Changing a nanobody's side chains against acyl carrier protein

The starting design is a 119-residue nanobody that sits against a largely helical face of a bacterial acyl carrier protein. Its structures and all binding effects here are model predictions, so experiments might show something different.

Target sequence: MDSKLQKIFAETIGISIDKIADDLKYSSIPEWDSITHMTLIAVIEQEFDIMIDAEDVIDMNSFAKAKEIVAKYMD

Starting nanobody: QVQLAETGGGLVQPGGARTLSCAASESDFALYVYGWYRQAPGKPRELVAEIDLFGITKYGDSLKGRFTISRDNAANTVNLQMNNLAPEDTALYYCNAKVVRDFLLHEYWGQGTQVTVSS

Numbering runs sequentially along each chain, without an antibody scheme. In CDR1, L31 rests on target A54 and V57. In CDR2, D52 hydrogen-bonds to target Y26, while F54 lies against target Y26, H37, I58, M60 and N61. In CDR3, V99 and V100 meet target M38, and F103 covers target A42, V43 and Q46. Each variant is built on the current lead, the best design so far, and compared with it.

The first change is A30Y, in CDR1, and its predicted effect on binding is a reduction. Alanine only grazes target I58, whereas tyrosine settles against target A54. A new contact is not necessarily a gain, and the ring may suit this spot poorly.

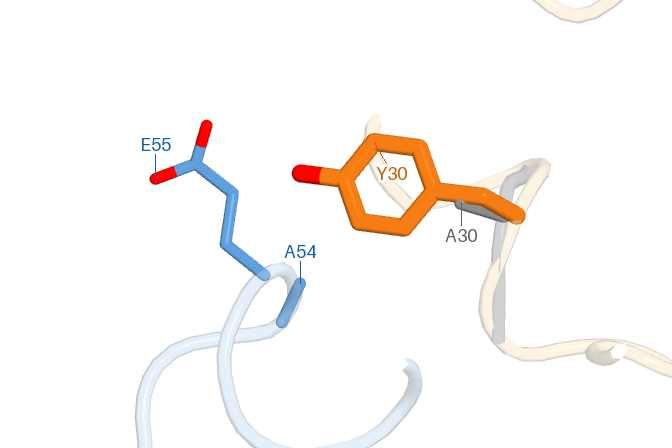
A30Y beside target A54 and E55, with the old side chain gray, the new one orange and target residues blue. Only one of the repeated predictions is pictured each time, with dashes for its possible hydrogen bonds; the text counts only contacts that most of the models share.

The A30R variant looks like a better binder in the model and becomes the current lead. Arginine makes fuller contact with target I58 than alanine does. Its flexible hydrocarbon stem can plausibly lie along the isoleucine while its charged tip stays in water.

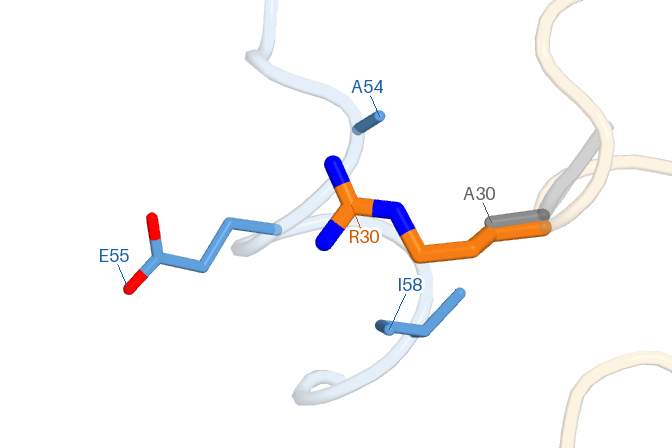
A30R with target A54, E55 and I58.

With L31W and F54E together, the nanobody is predicted to be a far worse binder. The model finds no reliable placement for it, so the new contacts are unknown. Tryptophan might crowd target A54 and V57, or glutamate might bring charge into the partly nonpolar site around target I58.

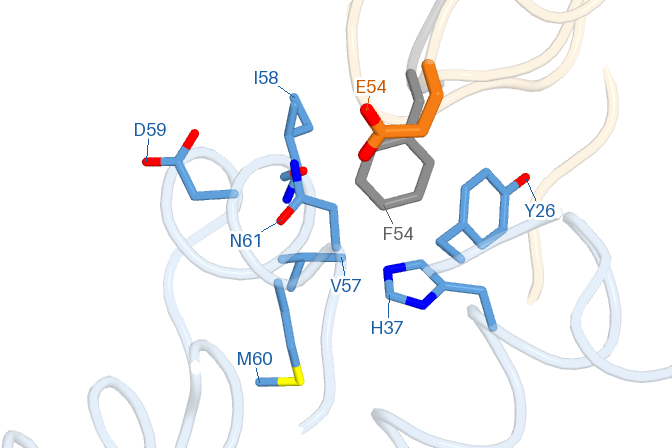
F54E with target Y26, H37, V57, I58 and nearby residues.

The L31E variant loses a great deal of predicted affinity. Glutamate still meets target A54 but gives up target V57. Neither nonpolar side chain can compensate a carboxylate for shedding its water, which probably explains the cost.

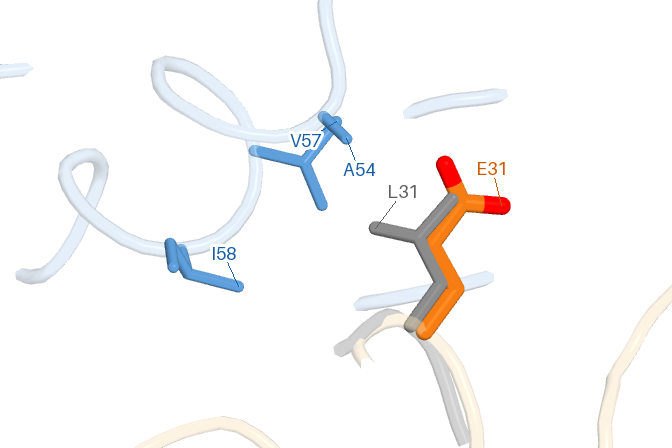
L31E with target A54, V57 and I58.

The computed effect of R30F with F54V is a large reduction in binding. The pair replaces both the arginine on target I58 and the ring between target Y26 and I58, and the resulting pose is too uncertain to read. Short, branched valine may underfill that space, but either change could be responsible.

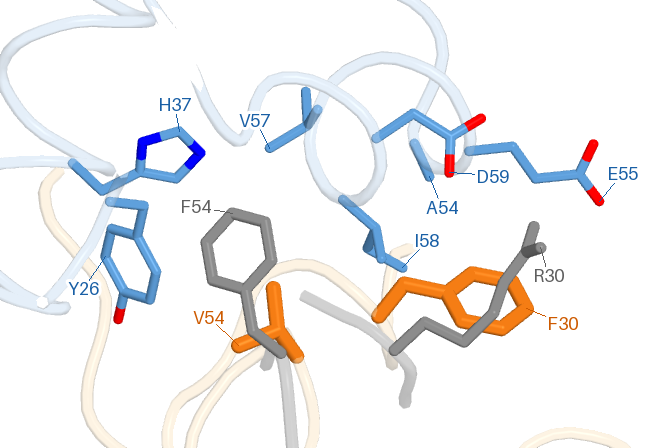
R30F and F54V with target residues including Y26, H37, A54 and I58.

Combining V33W in CDR1 with L53M in CDR2 gives what looks like a weaker binder in the model. Position 33 trades target M38 for S34 and I35, while position 53 keeps target M38 and adds S34. The longer side chains may fit awkwardly on this stretch of helix, though their effects cannot be separated.

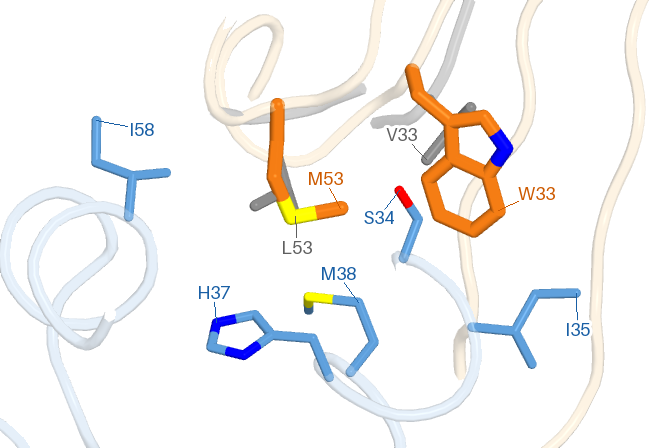
V33W and L53M with target S34, I35, H37, M38 and I58.

With L31I and Y32F, the nanobody is predicted to bind about as well as the current lead, which stays in place. Isoleucine preserves the nonpolar contact with target A54 and V57, and position 32 loses only a glancing touch on target M38. Elsewhere, L53 picks up target S34 and V99 picks up target M38, without a net benefit.

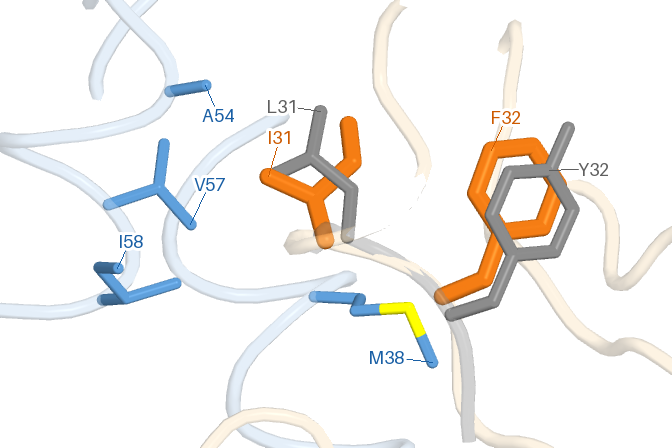
L31I and Y32F with target M38, A54, V57 and I58.

The F54L variant gains predicted affinity and becomes the current lead. Leucine keeps target Y26, H37, I58 and N61 but releases M60. Binder D52 and L53 now reach target S34, while R30 slips off target I58 and V33 eases away from target M38. A smaller side chain that is still hydrophobic may let CDR2 seat more snugly.

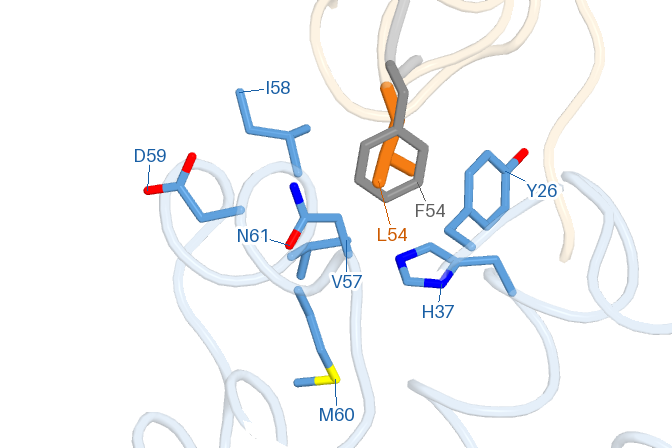
F54L with target Y26, H37, I58, M60, N61 and nearby residues.

The modelled effect of V33N with Y34W is a reduction in binding. Asparagine forms a hydrogen bond to target S34, which valine only brushes. Position 34 has no lasting target contact with either ring, so the contacts do not explain the loss, although tryptophan could disturb the nanobody's own packing.

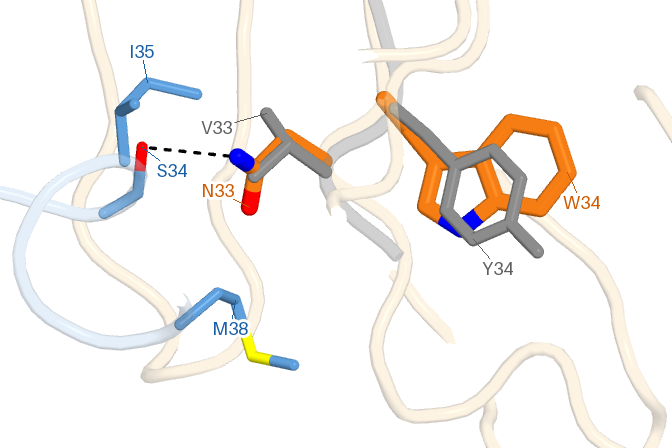
V33N and Y34W with target S34, I35 and M38.

The H106Y variant looks neither better nor worse in the prediction and is not kept. This CDR3 position makes no consistent contact with the target as histidine or tyrosine, so the swap presumably has little to act on.

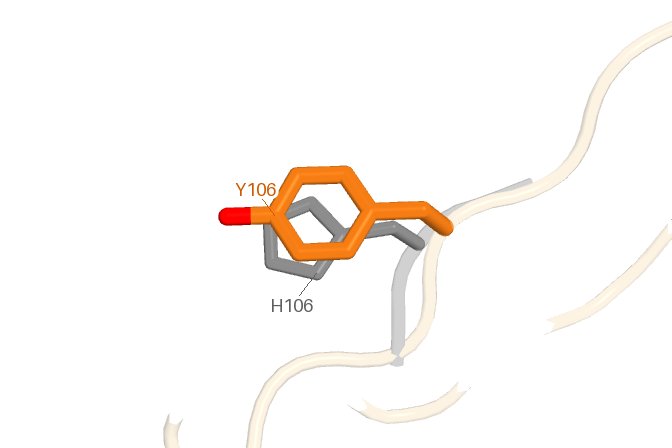
H106Y, with no target residue close enough to be drawn.

With L31N, the nanobody is expected to be a far worse binder. Leucine's contact with target A54 and V57 dwindles to a light touch on these and on target M38. Since uncharged asparagine suffers as glutamate does, the patch seems to need a nonpolar partner.

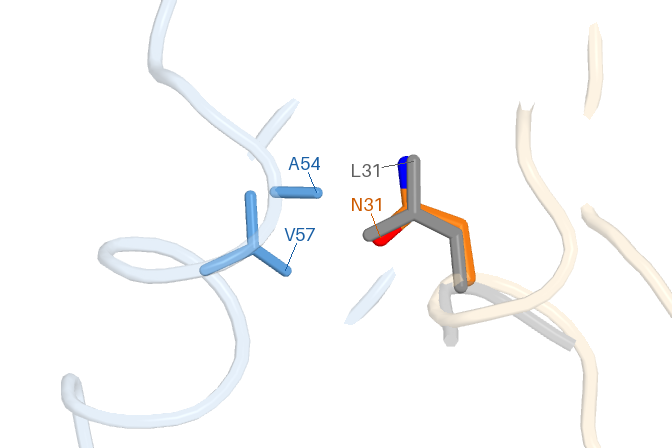
L31N with target A54 and V57.

The V99L variant loses predicted affinity. Although leucine is longer than valine, it only skims target M38, and a new contact between binder V100 and target I35 does not make up the difference. Valine's compact shape may suit the loop better here.

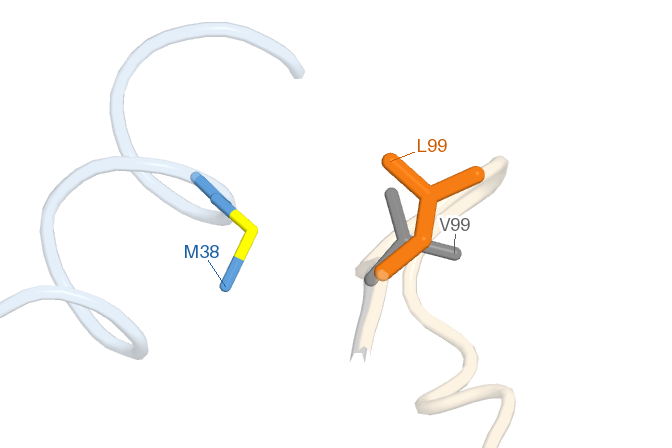
V99L with target M38.

The predicted effect of L54R is a large reduction in binding. No dependable pose emerges, so arginine's contacts cannot be described. Its length and charge probably clash with the site that leucine fills among target Y26, H37, I58 and N61.

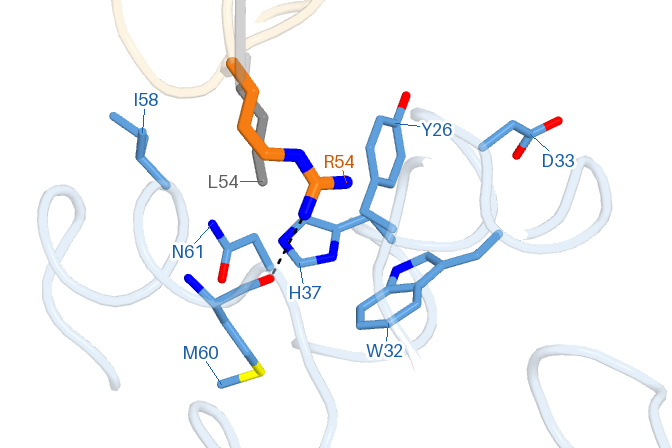
L54R with target Y26, H37, I58, N61 and nearby residues.

The F103W variant looks about equal to the current lead in computed binding and is set aside. Tryptophan still covers target A42 and V43 but leaves Q46. This part of the helix appears to accept either aromatic ring without rewarding the larger one.

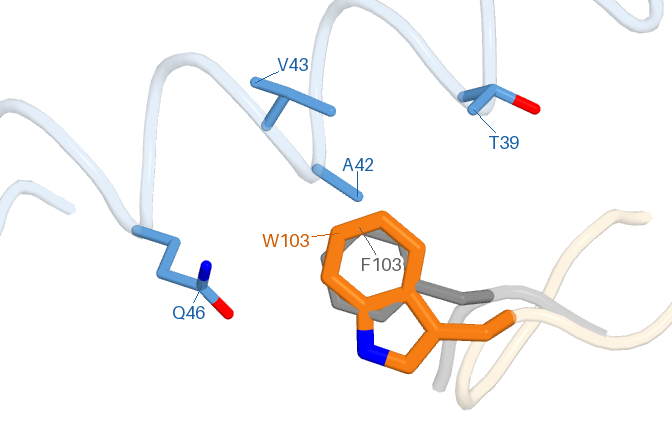
F103W with target T39, A42, V43 and Q46.

With F103P, the nanobody is predicted to bind far worse. Position 103 loses target A42, V43 and Q46, despite new contacts from binder I56 to target S27 and binder R101 to target M38. Proline removes the broad nonpolar face and restricts the backbone, and both could contribute.

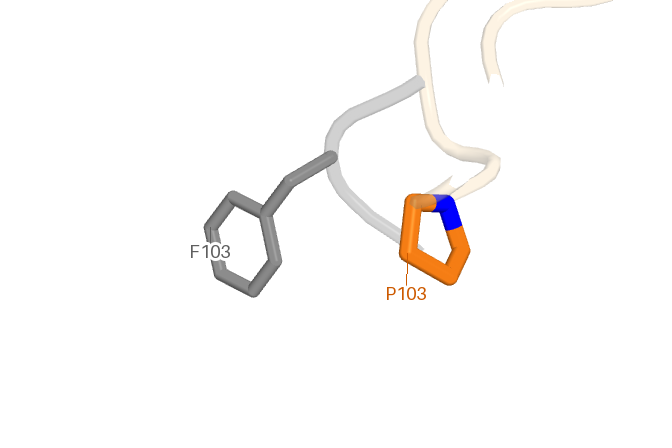
F103P, with the old binder laid onto the new pose and no target residue close enough to be drawn.

The V99Y variant loses affinity in the model. Tyrosine does not hold on to target M38, and F103 leaves target Q46, although R30 regains target I58. As with leucine, a larger residue at position 99 makes poorer contact, suggesting that bulk is hard to accommodate.

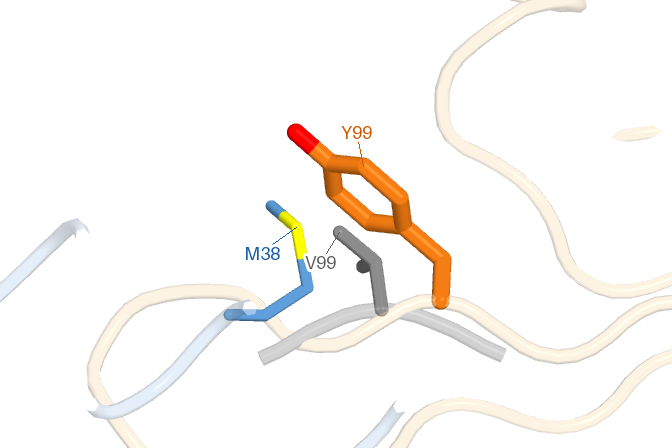
V99Y with target M38.

The predicted effect of V33N with V100L is an improvement, and both changes pass into the current lead. Asparagine again hydrogen-bonds to target S34, leucine extends position 100 from target M38 to T39, and binder I56 picks up target S27. Better coverage of the helix is a plausible reason. Neither change is tested alone, however, and V33N also appears in the weaker pairing with Y34W, so the credit belongs to this pair.

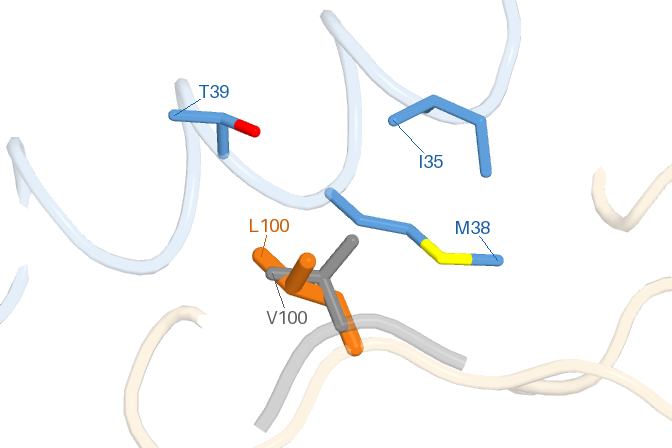
V100L with target I35, M38 and T39.

The D52E variant looks like a worse binder in the prediction. Glutamate keeps the hydrogen bond to target Y26 and the contact with target S34, but no longer lies against the tyrosine. Binder L53 loses target H37, and I56 loses target S27. The extra methylene may nudge CDR2 outward, preserving the bond at the expense of the surrounding fit.

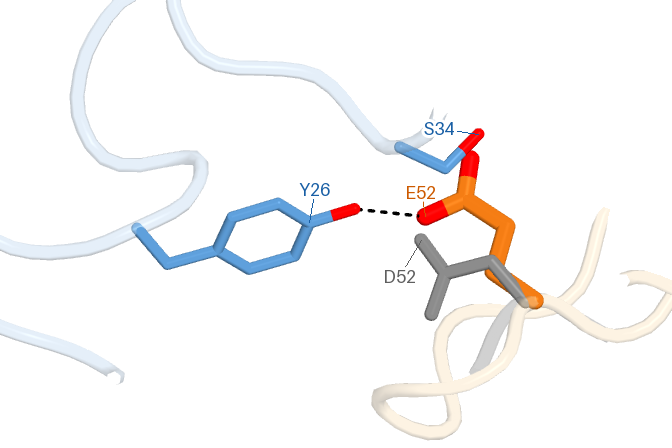
D52E with target Y26 and S34.

The best design overall carries A30R, V33N, F54L and V100L. It is predicted to bind far better than the starting nanobody, though its modelled interface is only moderately certain.

Final nanobody: QVQLAETGGGLVQPGGARTLSCAASESDFRLYNYGWYRQAPGKPRELVAEIDLLGITKYGDSLKGRFTISRDNAANTVNLQMNNLAPEDTALYYCNAKVLRDFLLHEYWGQGTQVTVSS

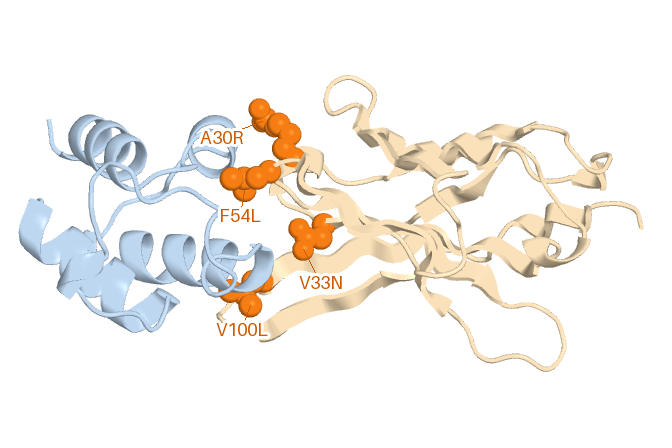
The whole final complex, with the target pale blue, the binder pale orange and side chains that differ from the start as orange spheres.

Against this target, the predictions favor well-fitted nonpolar side chains at three places. Binder position 31 needs a residue like leucine on target A54 and V57, with isoleucine tolerated alongside Y32F. Position 54 prefers leucine to phenylalanine among target Y26, H37, I58 and N61. Position 103 does well with phenylalanine or tryptophan over target A42 and V43.

Around these, the predictions favor arginine at binder position 30 near target I58, the short aspartate at 52 bonding to target Y26, and compact valine at 99. They also favor the pairing of asparagine at 33, bonding to target S34, with leucine at 100, on target M38 and T39. Binder L53, I56 and L105 complete the final interface. They argue against polar or charged residues at 31, charge at 54, tyrosine at 30, extra length at 52 or 99, and proline at 103.